Designing a minibinder for a bacterial PPC domain

A phenylalanine on a strand, just past a loop carrying lysine, leucine and proline, made a good landmark for our site. It belonged to the target, a bacterial PPC domain-containing protein, and the binder facing it was a helical miniprotein of 66 residues. Every structure and binding outcome here was computed, and nothing was measured.

The target sequence was: MKVKFDQNVLFVVMEKGELFSEDLISILSMQEMKNIGIVQTALGMVKNADLGYGVYENNKVKYEREIIKEPLELLGLSGFIVKDEKLPFHFHACLGDKNKKAIGGHLFECEVVTFIEMSILLSDTRVKRVEKAGLLEMDFE

The starting binder was: SREEREERREEAREKRRALLMELLSHVEENPALFDAYKEVVAASKGDNPDKEIVEEYARRIREAAQ

Structure prediction before any mutation:
Amino acid sequence: MKVKFDQNVLFVVMEKGELFSEDLISILSMQEMKNIGIVQTALGMVKNADLGYGVYENNKVKYEREIIKEPLELLGLSGFIVKDEKLPFHFHACLGDKNKKAIGGHLFECEVVTFIEMSILLSDTRVKRVEKAGLLEMDFE
Amino acid sequence: SREEREERREEAREKRRALLMELLSHVEENPALFDAYKEVVAASKGDNPDKEIVEEYARRIREAAQ
């Protein structure tokens, strides 16, 4: 993983063979990391994408998960890194297949095929997540 | 040979990825396991992993997921 910090923007290149979650843990540990990181843009190619779809049952949400082994284009990434949470990562991905069809969901993990080029806006805004209906929802202090 | 060493390194990386993906699936069901997951990530990294730490924290994560 390669990084460059400029003002309140972190530029990231995740390199071939790296795990998305491992690189996020490295980002979380950086001295430049603030209370929250917000993905501005991300693009690249990934494989073994672990995608979830939330299903409501009995006032609870559980994820139906699927690992897509084939390489996919990373078309878009939305997400947050919240420093002071037990699980600080929350990401959704849009992925393009070889037929140019889009698939997506809650991104739990993927492996970098070529690279992921990403920028993250850093802020000292204090946020927390509160549980509502079995989901953690962002709230403000 | 050089090719045999590279194959062993790639096999080790694949095993590490598979382990980390399994353990992360448990962390998502139980976020309290995230600190233990970070220990496995750190201890399993590089050419000289700390196998005792990896095995211990992986065991804790798996047992908590039962």

Each candidate was made from the best binder so far, which I'll call the working design, and compared with it.

We began with R16M+E28L+F34Y. On the binder's first helix, Arg16 formed a salt bridge with target Glu22, while Glu28 paired with target Arg65 and lay against Phe108. On the second helix, Phe34 nestled among target Ile25, Leu87, Pro88 and our landmark, Phe89. Predicted affinity fell sharply, and no reliable binding pose emerged. Removing those charges may have cost the salt bridges, but no one mutation could be blamed.

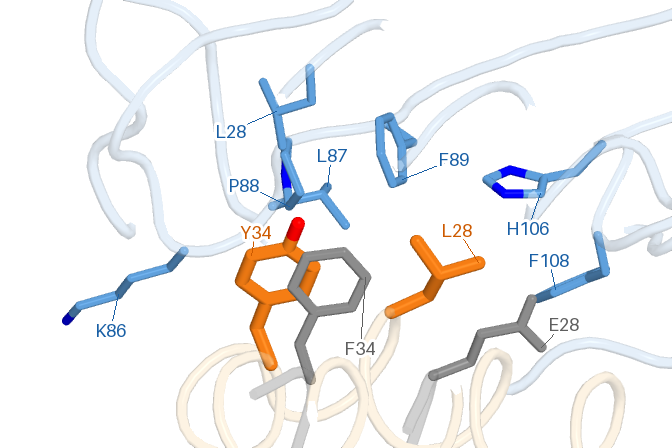
F34Y and E28L are shown with old side chains in gray, new ones in orange, and target residues, including Leu87, Phe89 and Phe108, in blue. Each close-up shows one of several predicted models, with close polar atoms joined by dashes; only those that persist from model to model count as bonds in the text.

Next came M21R+E28S+P31G. Binder Met21 rested on target Asn48 and Glu109, Glu28 had its bridge to Arg65, and Pro31 touched target Leu87. Modeled together, these mutations appeared to enhance binding greatly, and this became the working design. Arg21 formed a salt bridge with target Glu111, Ser28 hydrogen-bonded to Arg65 while staying against Phe108, and Gly31 only grazed the target loop. Binder Val41 also reached target Ile25. The new charge pair was a plausible contributor, though the credit belonged to the set.

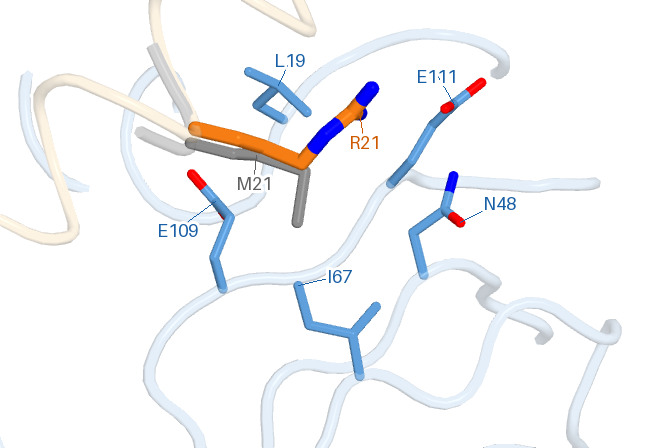
M21R is shown with target Asn48, Glu109 and Glu111.

The next candidate was R21K+F34D+K38N. Binder Arg21 held target Glu111, Phe34 covered target Ile25, Pro88 and Phe89, and Lys38 leaned on that same isoleucine. The change seemed to hurt badly in the prediction, which could not place the binder with confidence. Putting aspartate against a hydrophobic patch was an obvious suspect, since burying a charge is costly.

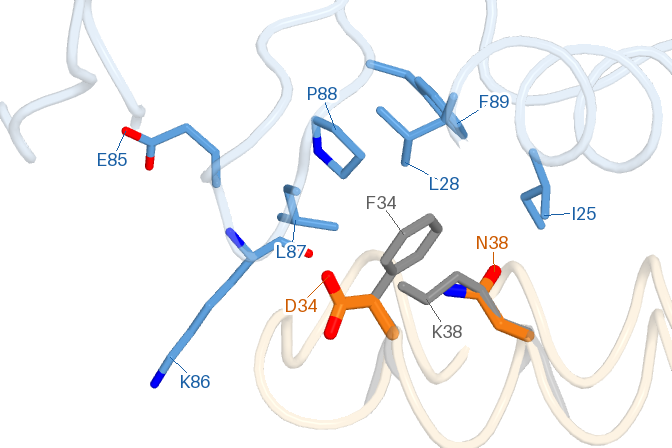
F34D and K38N are laid onto the earlier design's pose, beside target Ile25, Pro88 and Phe89.

S28N+A32L+K45I replaced the binder serine that met target Arg65 and Phe108, an alanine that brushed target Lys86, and a loop lysine that skimmed target Glu22 and Ser26. Computed affinity went far down. With no dependable pose, the contacts could not tell us why.

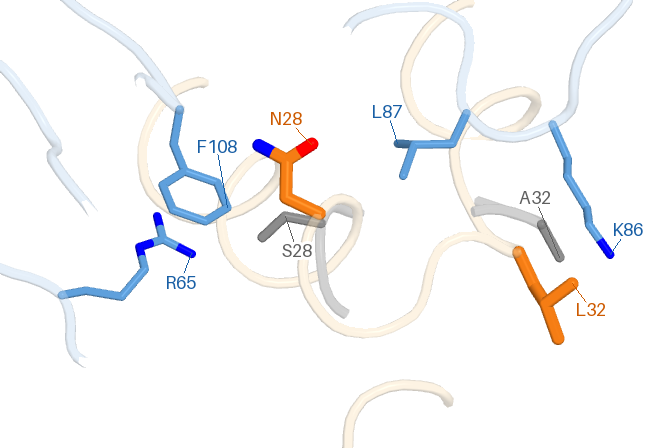
S28N and A32L are shown with target Arg65, Lys86, Leu87 and Phe108.

Then came R17E+A32T+K38R. Binder Arg17 hydrogen-bonded to the backbone of target Gly17, lay across Leu19 and formed a salt bridge with Glu111. Ala32 and Lys38 still sat by target Lys86 and Ile25, respectively. In the model, this combination appeared to impair binding severely, leaving the pose uncertain. A glutamate facing Glu111 could have turned attraction into repulsion, although that mutation was not tried alone.

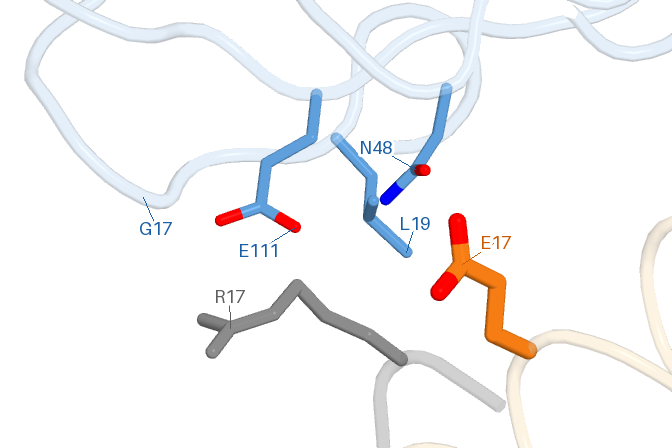
R17E is shown with target Gly17, Leu19, Asn48 and Glu111.

K45D changed only the binder's loop lysine, which made glancing contact with target Glu22 and Ser26. This seemed to hurt predicted binding. Asp45 sat close to Glu22, so repulsion between the carboxylates was the likely reason. Charges can act on each other even where side chains hardly meet.

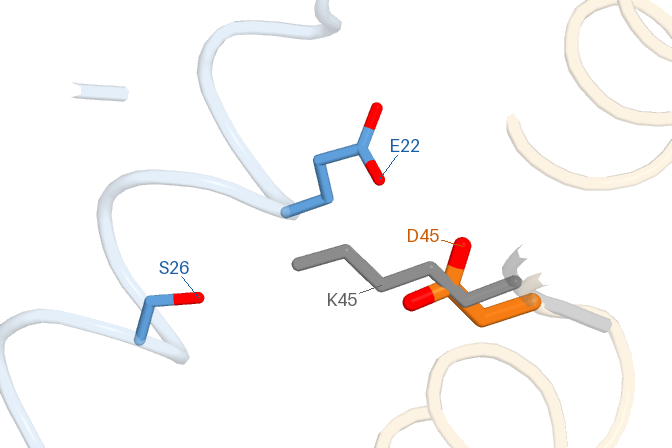
K45D is shown with target Glu22 and Ser26.

R16I+L20F+F34I altered both helices. Binder Arg16 paired with target Glu22, Leu20 rested on target Leu19, and Phe34 occupied its hydrophobic patch. The affinity prediction dropped steeply, and no convincing pose was found. A lost salt bridge and poorly matched shapes were both possible causes, even though every new side chain was hydrophobic.

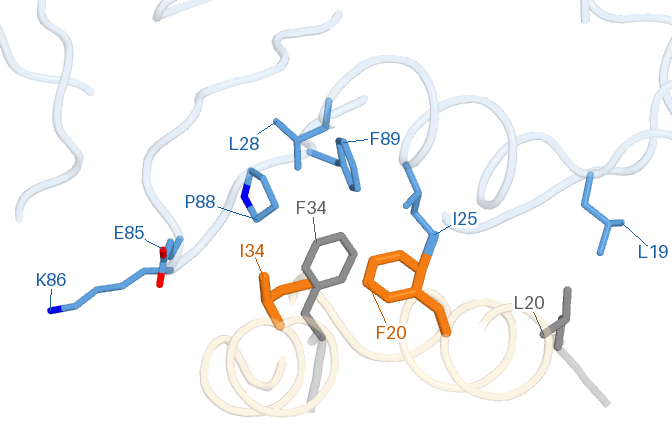
F34I and L20F are shown with target Leu19, Ile25, Pro88 and Phe89.

R17L+A32S+F34R replaced the binder arginine that engaged target Gly17, Leu19 and Glu111, the alanine near target Lys86, and the ring against target Ile25, Pro88 and Phe89. When modeled, it appeared to weaken binding greatly, and the binder had no trustworthy placement. The mutations put a nonpolar group where there had been a charge pair, and a charge where there had been nonpolar packing, and either might have been enough.

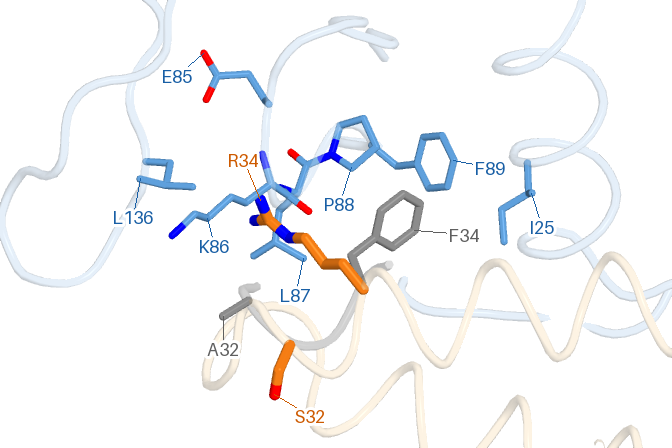
F34R and A32S are laid onto the earlier design's pose, beside target Ile25, Lys86, Pro88 and Phe89.

G31M added a long side chain where the binder's glycine had scarcely reached target Lys86 and Leu87. The change seemed to lower predicted binding. Met31 did settle against Leu87, so the contacts did not explain the loss. More contact was no guarantee of a better candidate.

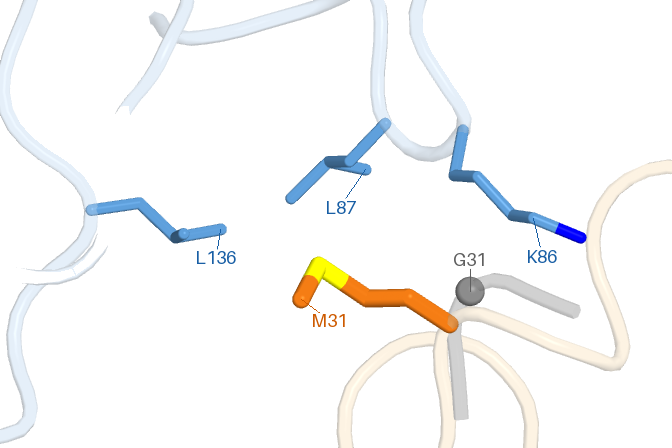
G31M is shown with target Lys86, Leu87 and Leu136.

E14R reversed a charge on the first helix, where binder Glu14 sat near the similarly negative Glu111 of the target. Predicted affinity came out far lower. Arg14 made no consistent contact with the target, so no salt bridge replaced the apparent repulsion. Perhaps the glutamate had helped balance the binder's own arginine-rich helix, but the interface contacts offered no explanation.

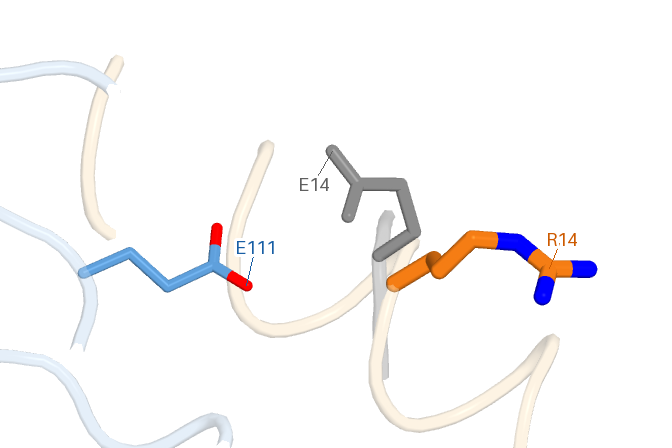
E14R is shown with target Glu111.

F34W offered a larger ring in place of binder Phe34, which sat against target Ile25, Pro88 and Phe89. As modeled, it appeared to impair binding. Trp34 met the same target residues, so the contacts alone did not account for the difference. The bulkier indole may simply have matched the shape of the patch less well.

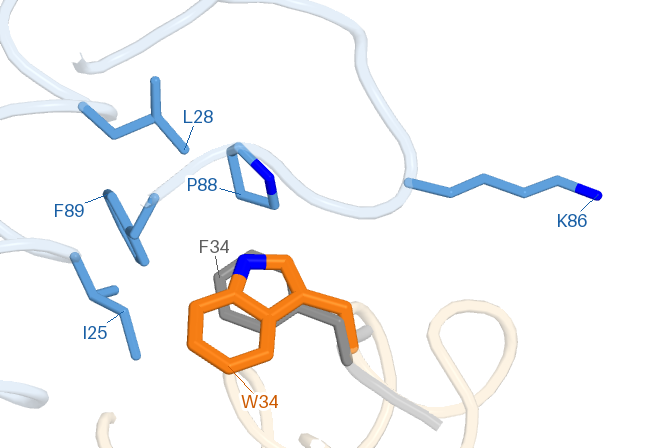
F34W is shown with target Ile25, Pro88 and Phe89.

A32D introduced a charge on the second helix, where binder Ala32 lightly touched target Lys86. The change seemed to help predicted binding, and it joined M21R+E28S+P31G in the working design. Asp32 formed a salt bridge with Lys86, which probably turned a marginal contact into a useful one.

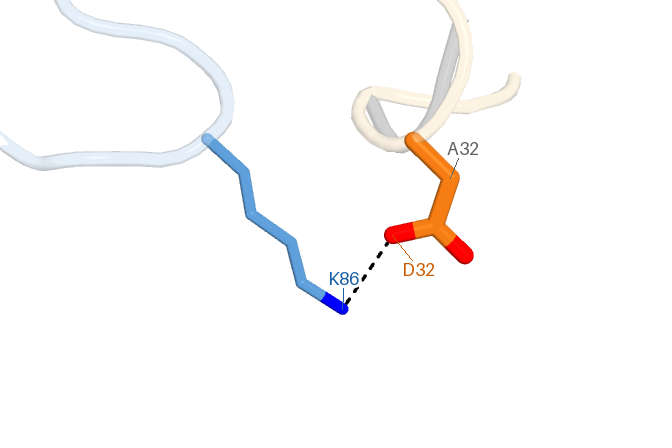
A32D is shown with target Lys86.

L24F enlarged Leu24 on the binder's first helix, which lay against target Glu109. Computed affinity went up, and the mutation was carried forward. Phe24 contacted target Ser21, Leu87 and Phe108, and binder Tyr37 gained packing against Ser21. Meanwhile, binder Arg21 lost a hydrogen bond to the backbone of target Asn48 and its contact with Glu109. The ring's reach to hydrophobic partners presumably outweighed those losses.

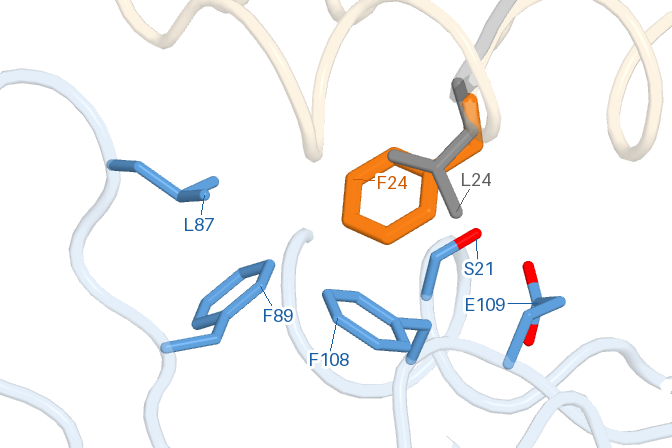
L24F is shown with target Ser21, Leu87, Phe108 and Glu109.

F24L+S28E+G31P returned three binder positions to their starting residues. Phe24 lay among target Ser21, Leu87 and Phe108, Ser28 met target Arg65 and Phe108, and Gly31 just reached target Lys86 and Leu87. In the model, the combination appeared to weaken binding. Leu24 went back to target Glu109, Glu28 bridged to Arg65 while keeping Phe108, and Pro31 rested on Leu87. Binder Arg21 regained the contacts it had given up, but binder Glu29 lost a salt bridge to target Arg65, and binder Tyr37 lost its packing on target Ser21. Removing the ring probably explained some of the decline, given how L24F had fared alone, though the effects of the other two mutations could not be separated.

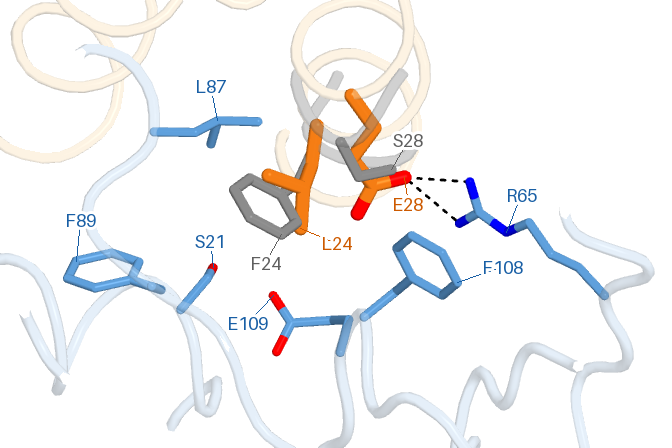
F24L and S28E are shown with target Ser21, Arg65, Leu87, Phe108 and Glu109.

S25D placed an acid on the first helix, where binder Ser25 made only faint contact with target Arg65. It seemed to do little either way to predicted binding, and the working design kept its serine. Asp25 formed a salt bridge with Arg65 but also came near the negative charge of target Asp50. Binder Arg21 picked up the backbone of target Asn48 and contact with Glu109, while binder Phe24 lost touch with target Phe108. The gains and losses may have roughly canceled.

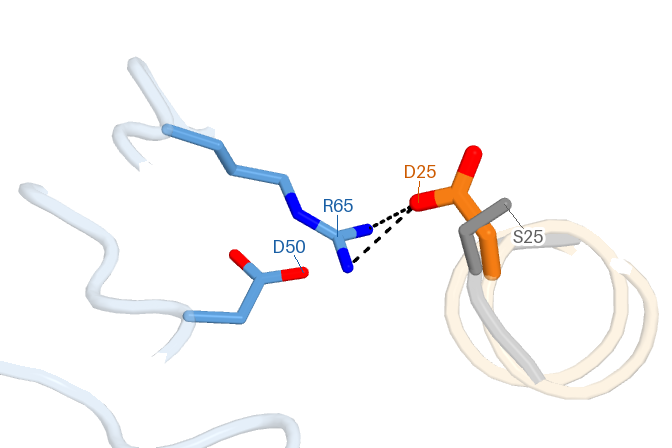
S25D is shown with target Asp50 and Arg65.

R17T put a short, neutral side chain in place of binder Arg17, which hydrogen-bonded to the backbone of target Gly17, lay along Leu19 and paired with Glu111. Predicted affinity went down. Thr17 still touched Leu19 and Glu111, but the hydrogen bond and salt bridge were gone, and binder Val41 came away from target Ile25. This suggested that the arginine's reach and charge mattered, which also fitted the earlier candidates carrying glutamate or leucine there.

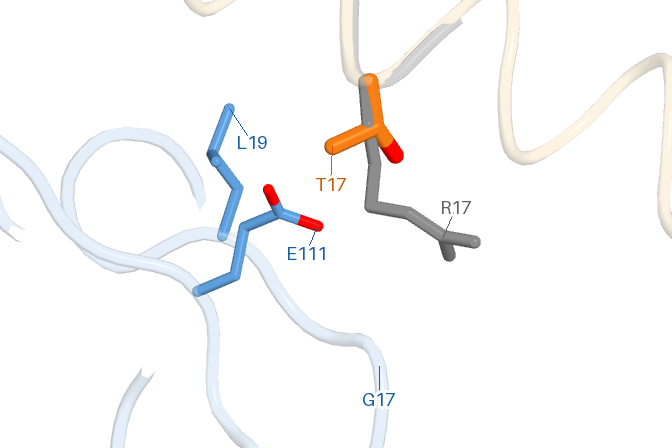
R17T is shown with target Gly17, Leu19 and Glu111.

F34H substituted a smaller, more polar ring for binder Phe34, which by now contacted target Ile25, Leu28, Leu87, Pro88 and Phe89. The modeled mutation appeared to impair binding severely. His34 kept all those partners except Leu28 and added a hydrogen bond to the backbone of target Lys86. Elsewhere, binder Phe24 lost target Leu87 and Phe108, and binder Val41 lost target Ile25. The hydrogen bond probably could not make up for a poorer match to the hydrophobic patch and looser packing around it.

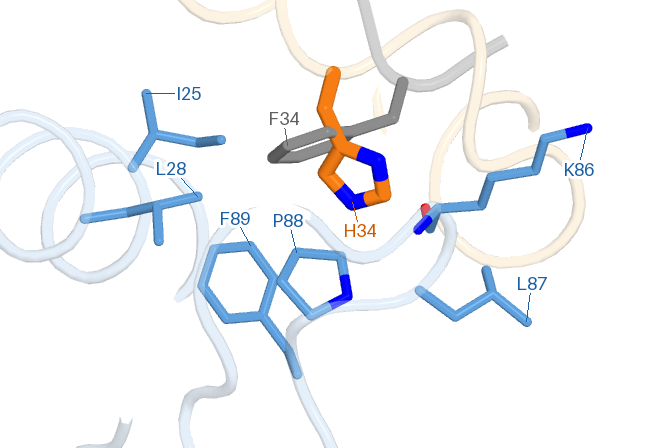
F34H is shown with target Ile25, Leu28, Lys86, Leu87, Pro88 and Phe89.

The best design overall therefore carried M21R+L24F+E28S+P31G+A32D. It was predicted to bind far better than the starting binder, and its interface was modeled with confidence.

Its sequence was: SREEREERREEAREKRRALLRELFSHVSENGDLFDAYKEVVAASKGDNPDKEIVEEYARRIREAAQ

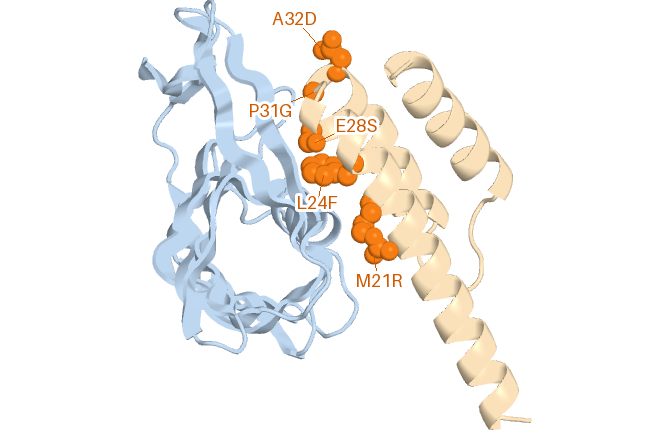
The whole final complex is shown with the target in pale blue, the binder in pale orange, and the side chains that differ from the start as orange spheres.

So what did this target want from a binder? The predictions favored phenylalanine at binder position 34, against the patch around target Ile25 and Phe89, and another at position 24, reaching target Leu87 and Phe108. Around those rings they favored complementary charges, with arginines at binder positions 17 and 21 facing target Glu111 and aspartate at 32 facing target Lys86. Small residues at binder positions 28 and 31 belonged to the best design too, although they arrived together with Arg21. Binder Arg16, Leu20, Glu29, Tyr37, Lys38 and Val41 filled out the interface, but none was changed on its own.

The predictions argued against a larger or more polar ring at binder position 34, a short neutral residue at 17, methionine at 31, and an acid at 45 beside target Glu22. They also favored keeping binder Glu14 over arginine, despite the like charge nearby. Above all, they favored judging a new contact by its surroundings, since an added salt bridge or hydrogen bond brought no predicted gain when the hydrophobic packing of the rings loosened with it.